Target, the small subunit of acetolactate synthase from Gammaproteobacteria (possibly a single domain of it): MRRILSVLLENESGALSRVIGLFSQRGYNIESLTVAPTDDPTLSRMTIQTVGDEKVLEQIEKQLHKLVDVLRVSELGQGAHVRGKSCW

Starting antibody Fv: VH: EVQLVESGGSVVQPGRALRLSCAASGITFSDYPMYWVRQAPGKGLEWLGVIYDDGSTTYYADSVKGRFTISRDNSKNTLYLQMNSLRIEDTAVYYCAKDVPDEGEFKGGMDVWGQGTTVTVSS VL: QSVLTQPRSVSGSPGQSVTISCTGTSSNRALRLGASWYQQHPGKAPKFMIYDNSKRPSGVPDRFSGSKSGNTASLIISGLQAEDEADYYCSSAISKKIVVFGGGTQLTVL

The predicted pose of the binder on its target:
Amino acid sequence: MRRILSVLLENESGALSRVIGLFSQRGYNIESLTVAPTDDPTLSRMTIQTVGDEKVLEQIEKQLHKLVDVLRVSELGQGAHVRGKSCW
Amino acid sequence: EVQLVESGGSVVQPGRALRLSCAASGITFSDYPMYWVRQAPGKGLEWLGVIYDDGSTTYYADSVKGRFTISRDNSKNTLYLQMNSLRIEDTAVYYCAKDVPDEGEFKGGMDVWGQGTTVTVSS
Amino acid sequence: QSVLTQPRSVSGSPGQSVTISCTGTSSNRALRLGASWYQQHPGKAPKFMIYDNSKRPSGVPDRFSGSKSGNTASLIISGLQAEDEADYYCSSAISKKIVVFGGGTQLTVL
């Protein structure tokens, strides 16, 4: 099942690489990944689309939250109707 | 009820070492980052450092980096502060504190504090 | 100098409201992750009063409130009572690697 994570992280050298490295090392799926600035230039927002069940997502959130550069991890609500990048 | 109880404070000479303990009860200790904070007589609060819940990730204030080591034993629900090369300016009440539950959002708040243990460094 | 600046002292009469300020700068990033507030009576450990700018832990009276605007966090105490006489510290995490405290504010209830 496709899930969307919103990650608030430090805008520091290597922060993005450590997040991607976590997914790669653990074999977690990345279907898409975008990074956008926030109003605070020291913080970036990463949106990760992944595939997994509830247990896999909890693992991903837990592991991401252990990273020193990661300040917030939340799953974006996919309302049953359309606020995501794909409608169904 | 969550409780933190510090112990090990004493009067020591400069250059000596001392280890403080902080015993936790009423929580799943291994779920929470833990902090050390001190307060010199008549002064404000000074953050000393943090140890994260896995026991391997630590960070320190510059004032104590290289001299103090934070550790924890999650099987004993105990936090430690090893203080080496003590100086007169390390004289303070030492508190341990628990990180507030963050629910996936880091806050850095200290929701439960111990009563403190007093360290006096004098010649 | 403290990274977070608080007034040395404030005072008020019973029943009044007082506000304690806590100011960082944009260059020190001290308040970007939210502010916490602690109350400390003489000889006692600090008590957690406000976190994430405005959230109140269980057991803290609702006459204590908090806010943040720009680089300034505020603790507001309404309906001031004699037992509110204490020192108040603001605090914030600059990152997961470092937390800072303000210098503290002595509140006197006249």

The site spans target strand residues Glu10 and Leu71, loop residues Glu12, Thr42, Leu67, Val68 and Val70, and His65 on a helix. The antibody meets it through CDR-H2, CDR-H3, CDR-L1 and CDR-L3. Its residues carry the prefix H: or L: and are numbered sequentially along each chain, rather than by an antibody scheme; target residues have no prefix. Every structure and effect on binding here is computed, not measured.

## Variant 1

L:Arg32 to Thr with L:Leu33 to Ile has a strongly unfavorable predicted effect on binding. In the starting design, the arginine forms a salt bridge with Glu10 and a hydrogen bond to Thr42, while the leucine rests on Leu71. The variant has no reliable pose. Short, neutral threonine cannot make that salt bridge, though isoleucine's different branching may also contribute.

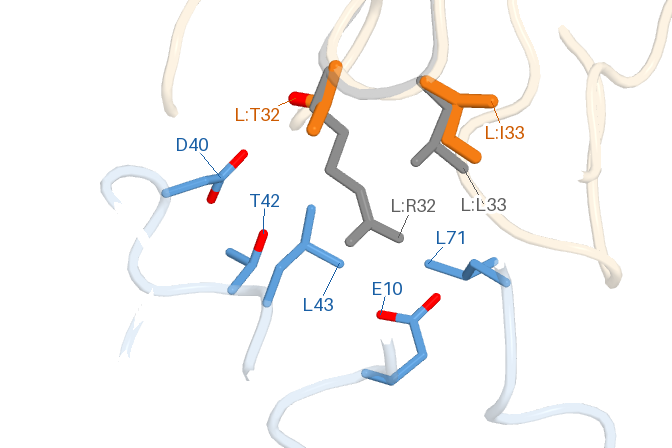
L:Arg32 to Thr and L:Leu33 to Ile, overlaid on the earlier pose near Glu10, Thr42 and Leu71, with old side chains gray, new ones orange and target residues blue. In every panel, a dashed line is a polar contact in that particular model; the text follows the consensus of the predictions, so the two can differ.

## Variant 2

Pairing L:Leu33 to Tyr with L:Ser95 to His weakens predicted affinity. The leucine lies against Leu71, and the serine only grazes Glu10. Both replacements bring rings that could crowd this patch, but the model cannot place the variant with confidence, so the cause stays open.

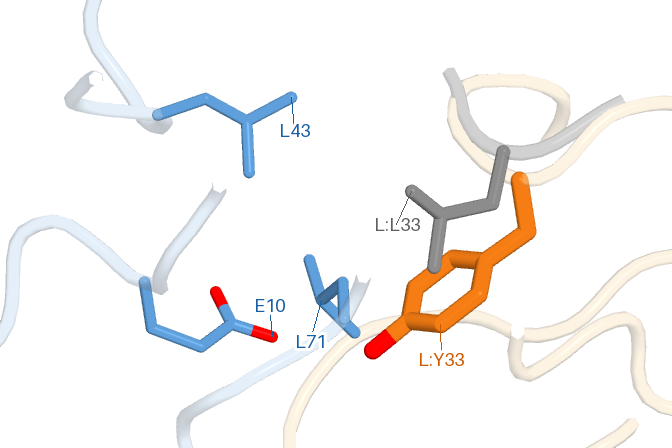
L:Leu33 to Tyr, overlaid on the earlier pose beside Glu10, Leu43 and Leu71.

## Variant 3

With H:Phe106 to Pro, predicted affinity falls. This CDR-H3 phenylalanine packs against Leu71 and shares a backbone hydrogen bond with it. Proline removes the aromatic ring, lacks an amide hydrogen and constrains the loop, any of which might explain why no dependable pose emerges.

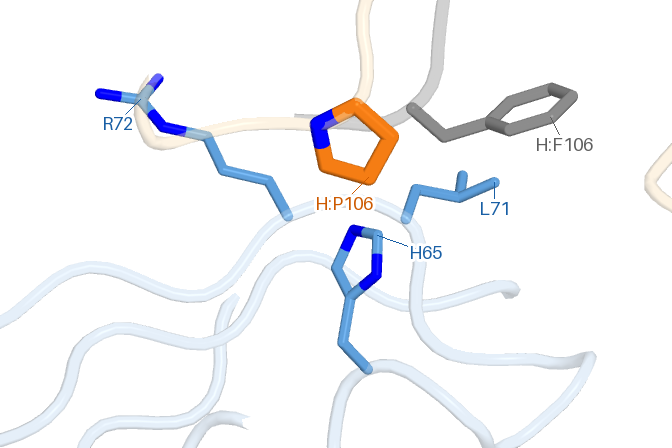
H:Phe106 to Pro, overlaid on the earlier pose near His65, Leu71 and Arg72.

## Variant 4

Consider L:Lys96 to Met, which is expected to worsen binding. The lysine hydrogen-bonds to the backbone of His65, Leu67 and Val70 while lying against Val68 and Leu71. Methionine offers a similar flexible chain without the amino group, and the pose becomes uncertain. Those hydrogen bonds therefore probably matter beyond the packing.

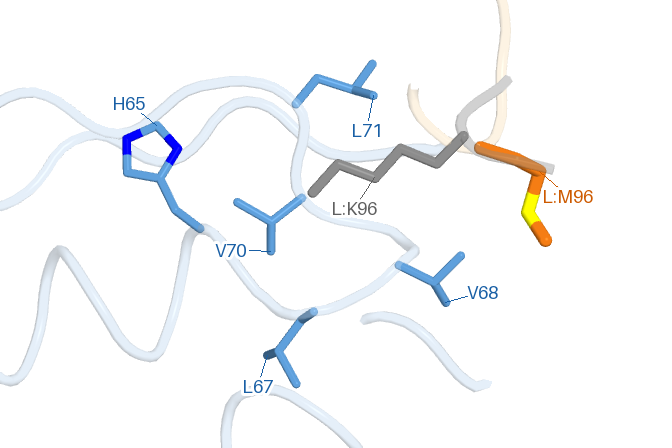
L:Lys96 to Met, shown with His65, Leu67, Val68, Val70 and Leu71.

## Variant 5

Combining H:Glu105 to His and L:Leu33 to Met makes modelled binding deteriorate. The glutamate merely brushes Leu71 and Arg72, whereas the leucine sits firmly on Leu71. Methionine may fit there less well, but without a trustworthy pose the mutations cannot be separated. The starting design remains the current lead.

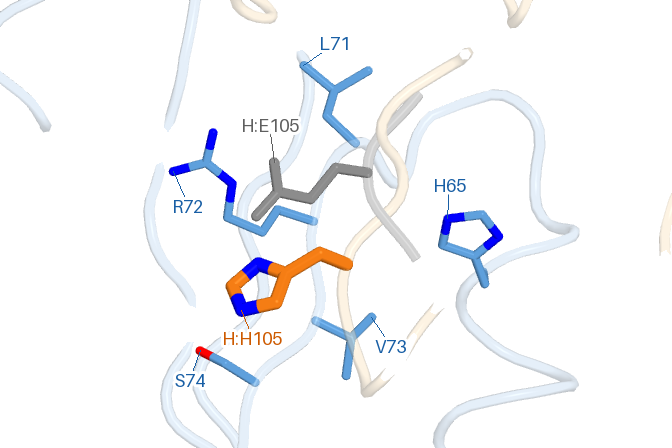
H:Glu105 to His, shown with His65, Leu71, Arg72 and Val73.

## Variant 6

H:Glu105 to Lys with H:Lys107 to Tyr has a favorable predicted effect, and both carry forward into a new lead. H:Lys105 packs against Arg72, which the glutamate only skimmed. H:Tyr107 touches Arg72 lightly, where the old lysine had no stable contact.

The pose shifts, and Arg72 gains a salt bridge with L:Asp52 and a hydrogen bond to the backbone of L:Leu33. Direct charge pairing cannot explain why lysine suits a spot beside arginine. The benefit more likely comes from this reseating, though neither mutation can be credited alone.

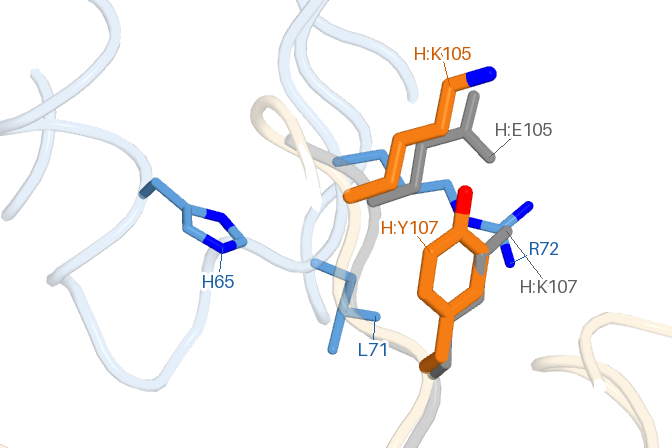
H:Glu105 to Lys and H:Lys107 to Tyr, shown with His65, Leu71 and Arg72.

## Variant 7

H:Phe106 to Asp sharply weakens predicted affinity relative to the current lead. The phenylalanine supplies packing and a backbone hydrogen bond at Leu71, and the variant has no credible pose. Aspartate keeps the amide hydrogen that proline lacks, so the two results together suggest that the large nonpolar side chain matters.

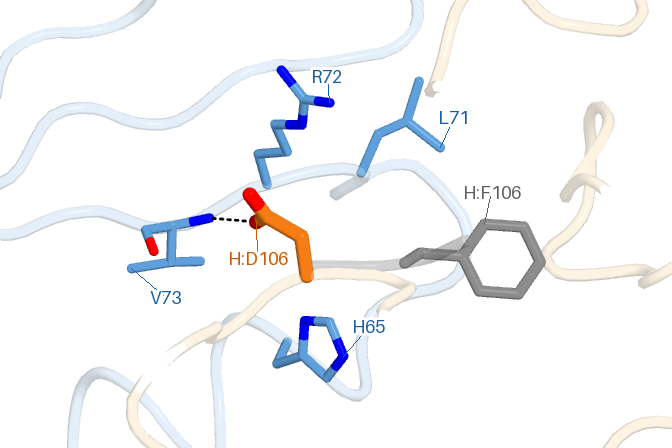
H:Phe106 to Asp, shown with His65, Leu71, Arg72 and Val73.

## Variant 8

With H:Gly104 to Met and L:Arg32 to His, predicted affinity falls steeply. The methionine keeps the glycine's backbone hydrogen bond with Val73 and adds packing on Ser74. The histidine rests on Leu8, giving up the arginine's contacts with Glu10, Thr42 and Leu43.

In the shifted pose, new hydrogen bonds join H:Lys105 to His65 and L:Arg29 to Thr42. However, H:Phe106 loses its backbone bond with Leu71, and both light-chain links to Arg72 break. Losing the long, charged L:Arg32 is a plausible cause, consistent with variant 1, although neither variant isolates it.

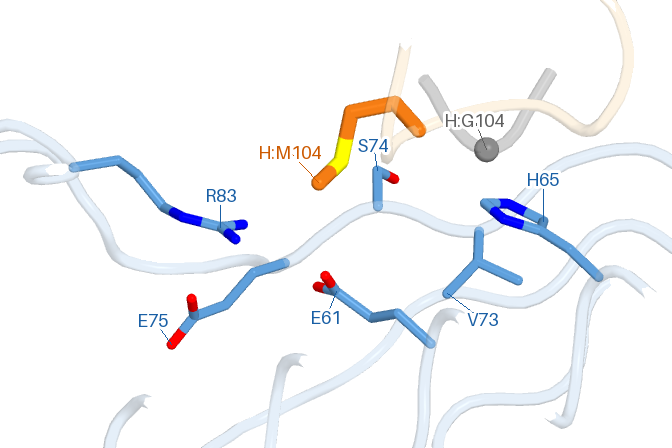
H:Gly104 to Met, shown with Glu61, His65, Val73 and Ser74.

## Variant 9

Consider H:Tyr59 to Arg with L:Lys97 to Asp, expected to worsen binding. Both original residues lean on Val68, and neither replacement holds a target contact. The binder moves, separating H:Phe106 from Leu71 and L:Lys96 from Val68. The valine probably prefers nonpolar surface, which a tyrosine ring or a lysine's carbon chain provides.

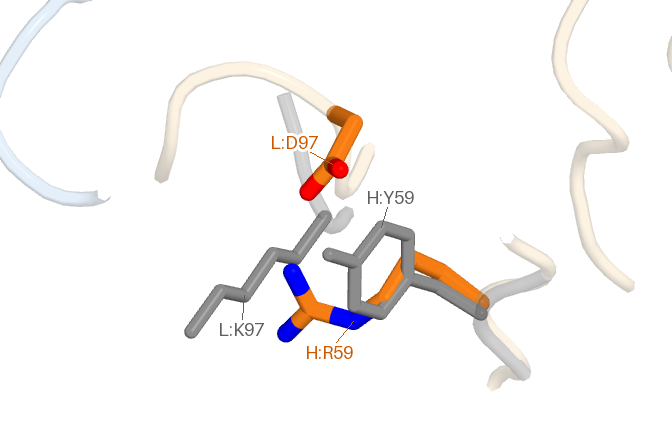
H:Tyr59 to Arg and L:Lys97 to Asp, with the old binder overlaid on the new pose and no target residue near enough to draw.

## Variant 10

Under H:Tyr59 to Phe and L:Leu33 to Tyr, modelled binding deteriorates greatly. In the current lead, H:Tyr59 covers Val68, while L:Leu33 packs on Leu71 and bonds to Arg72 through its backbone. No pose can be assigned with confidence. Phenylalanine removes only a hydroxyl, so the bulky L:Tyr33, also present in variant 2, is the likelier cause, though unproven.

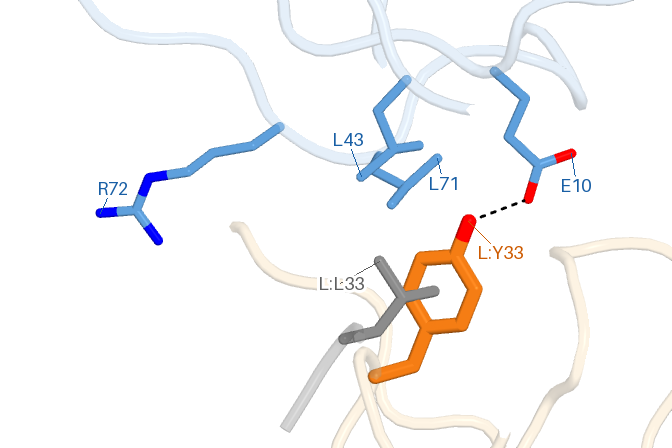
L:Leu33 to Tyr, shown with Glu10, Leu43, Leu71 and Arg72.

## Variant 11

The predicted effect of H:Asp102 to Glu with H:Gly104 to Asn is favorable, and the pair joins the current lead. H:Glu102 drops the aspartate's hydrogen bond to His65 and has no lasting target contact. H:Asn104 keeps the backbone bond with Val73 and adds packing against Glu61 and His65. A small polar side chain plausibly suits this polar helix face, but the asparagine is not tested alone.

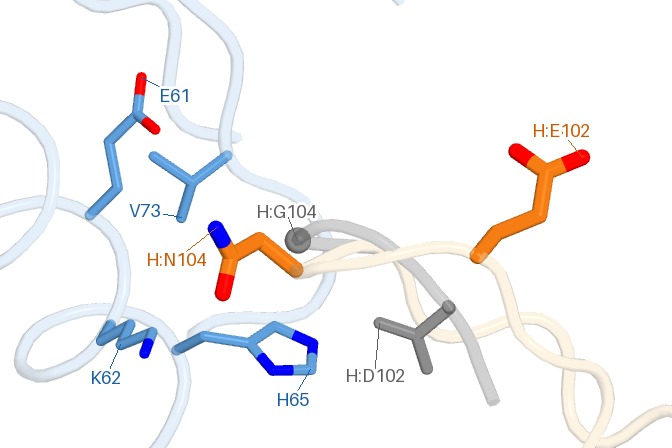
H:Gly104 to Asn and H:Asp102 to Glu, shown with Glu61, Lys62, His65 and Val73.

## Variant 12

Together, H:Phe106 to Arg and L:Ser95 to Tyr greatly weaken predicted affinity. The arginine retains the backbone hydrogen bond to Arg72 that the phenylalanine now makes, but loses its hold on Leu71. The tyrosine, replacing a serine with only a glancing contact to Glu10, reaches Leu71 and hydrogen-bonds to the Val68 backbone. The pose shifts, and H:Asn104 leaves Glu61, His65 and Val73. The tyrosine's contacts apparently cannot make up for displacing CDR-H3.

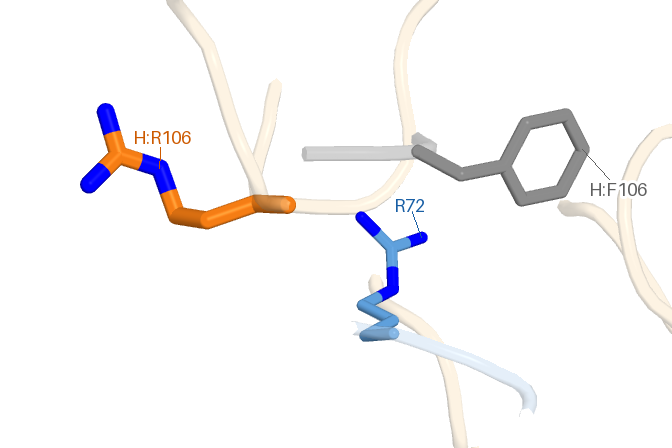
H:Phe106 to Arg near Arg72, with the old binder overlaid on the new pose.

## Variant 13

With H:Lys105 to Arg and L:Arg29 to Leu, predicted affinity drops sharply. H:Arg105 still packs on Arg72 and adds a backbone hydrogen bond to His65, but brings its positive charge close to that of Arg72. L:Leu29 preserves the packing on Thr42. Elsewhere, H:Asn104 gains packing on Val73, while L:Arg32 slips off Asp40 and L:Lys96 off Leu71.

Repulsion from Arg72 may contribute, as may removing a positive charge near Glu10 and Glu12, the latter being L:Arg29's salt-bridge partner in the starting design. The modest contact changes do not fully explain so large a loss.

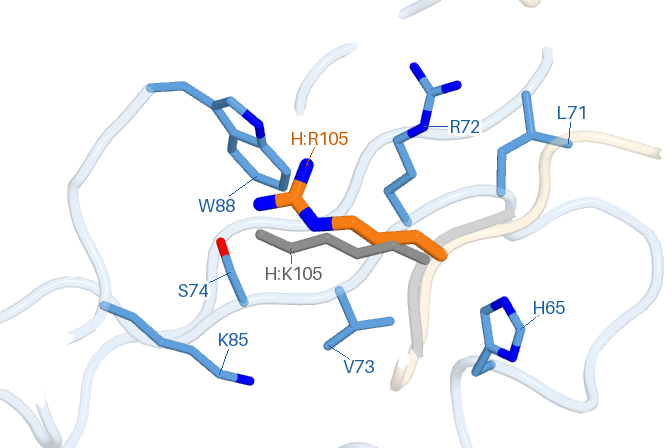
H:Lys105 to Arg, shown with His65, Leu71, Arg72 and Val73.

## Variant 14

Consider H:Glu103 to Arg, which is expected to improve binding and is carried forward. The glutamate only just reaches Lys62, and the arginine has no persistent target contact. Across the interface, L:Arg29 gains a salt bridge with Glu10. The gain belongs to this mutation, but local contacts do not explain it; an indirect effect through loop shape or overall charge is possible.

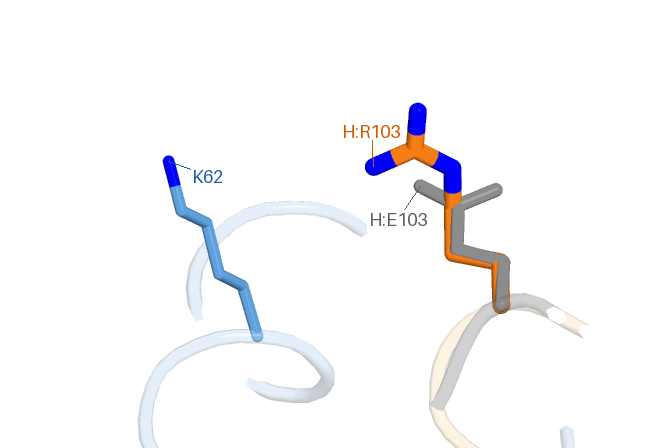
H:Glu103 to Arg, shown with Lys62.

## Variant 15

After H:Phe106 to Ser and H:Tyr107 to Gly, modelled binding deteriorates markedly. Serine gives up the Leu71 packing and the backbone bonds with Leu71 and Arg72, retaining only a faint touch on Arg72. Glycine loses the packing that the tyrosine has developed against Arg72.

The binder repositions, with H:Tyr52 resting on Lys66 and both H:Asp53 and H:Asp54 forming salt bridges to it. Meanwhile, H:Asn104 loses its bond with Val73, H:Lys105 leaves Arg72, and L:Leu33 leaves Leu43. Removing both rings seems to unseat CDR-H3, and the new charge pairs do not compensate.

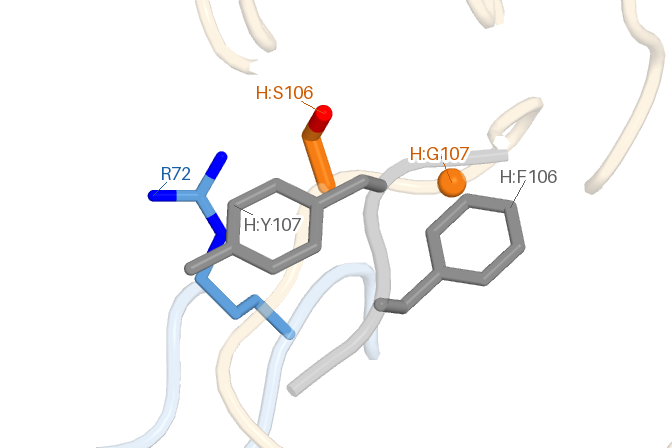
H:Phe106 to Ser and H:Tyr107 to Gly near Arg72, with the old binder overlaid on the new pose.

## The resulting design

Variant 14 is the best overall, with a confidently modelled interface and much better predicted binding than the start. Its mutations all lie in CDR-H3: H:Asp102 to Glu, H:Glu103 to Arg, H:Gly104 to Asn, H:Glu105 to Lys and H:Lys107 to Tyr.

Final sequence: VH: EVQLVESGGSVVQPGRALRLSCAASGITFSDYPMYWVRQAPGKGLEWLGVIYDDGSTTYYADSVKGRFTISRDNSKNTLYLQMNSLRIEDTAVYYCAKDVPERNKFYGGMDVWGQGTTVTVSS VL: QSVLTQPRSVSGSPGQSVTISCTGTSSNRALRLGASWYQQHPGKAPKFMIYDNSKRPSGVPDRFSGSKSGNTASLIISGLQAEDEADYYCSSAISKKIVVFGGGTQLTVL

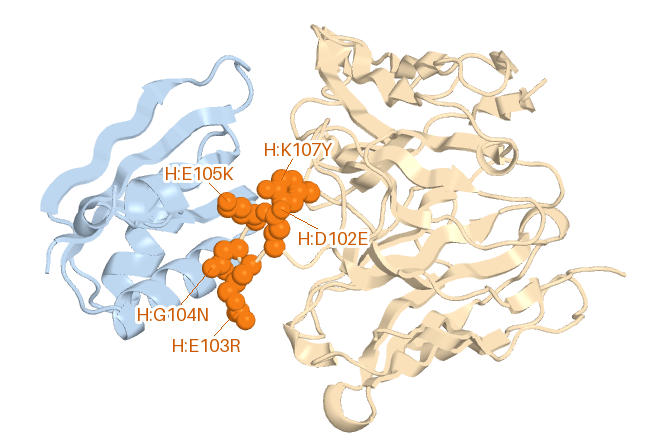
The whole final complex, with the target pale blue, the binder pale orange and side chains that differ from the start as orange spheres.

## What the target favors

The predictions favor a binder that grips the strand from Leu71 to Val73 with backbone hydrogen bonds and covers Leu71 with nonpolar side chains, here H:Phe106 and L:Leu33. H:Lys96's counterpart role belongs to the light chain: L:Lys96 donates hydrogen bonds to the backbone of His65, Leu67 and Val70. Single mutations support H:Phe106 and L:Lys96 most directly.

Around that core, the favored arrangement places H:Lys105 and H:Tyr107 against Arg72, with acidic L:Asp52 pairing its charge. Long, positive L:Arg29 and L:Arg32 serve Glu10 and Thr42, small polar H:Asn104 meets Glu61 and His65, and L:Lys97 offers its carbon chain to Val68. Arginine is preferred to glutamate at H:103, despite making no steady contact.

The predictions argue against proline, small polar or charged residues at H:106, and against removing the amino group at L:96. With less certainty, because the mutations come in pairs, they also disfavor replacing the CDR-L1 arginines or L:Leu33, putting arginine at H:105, and giving up the packing on Val68. New contacts elsewhere do not rescue variants that lose their hold on the Leu71 strand.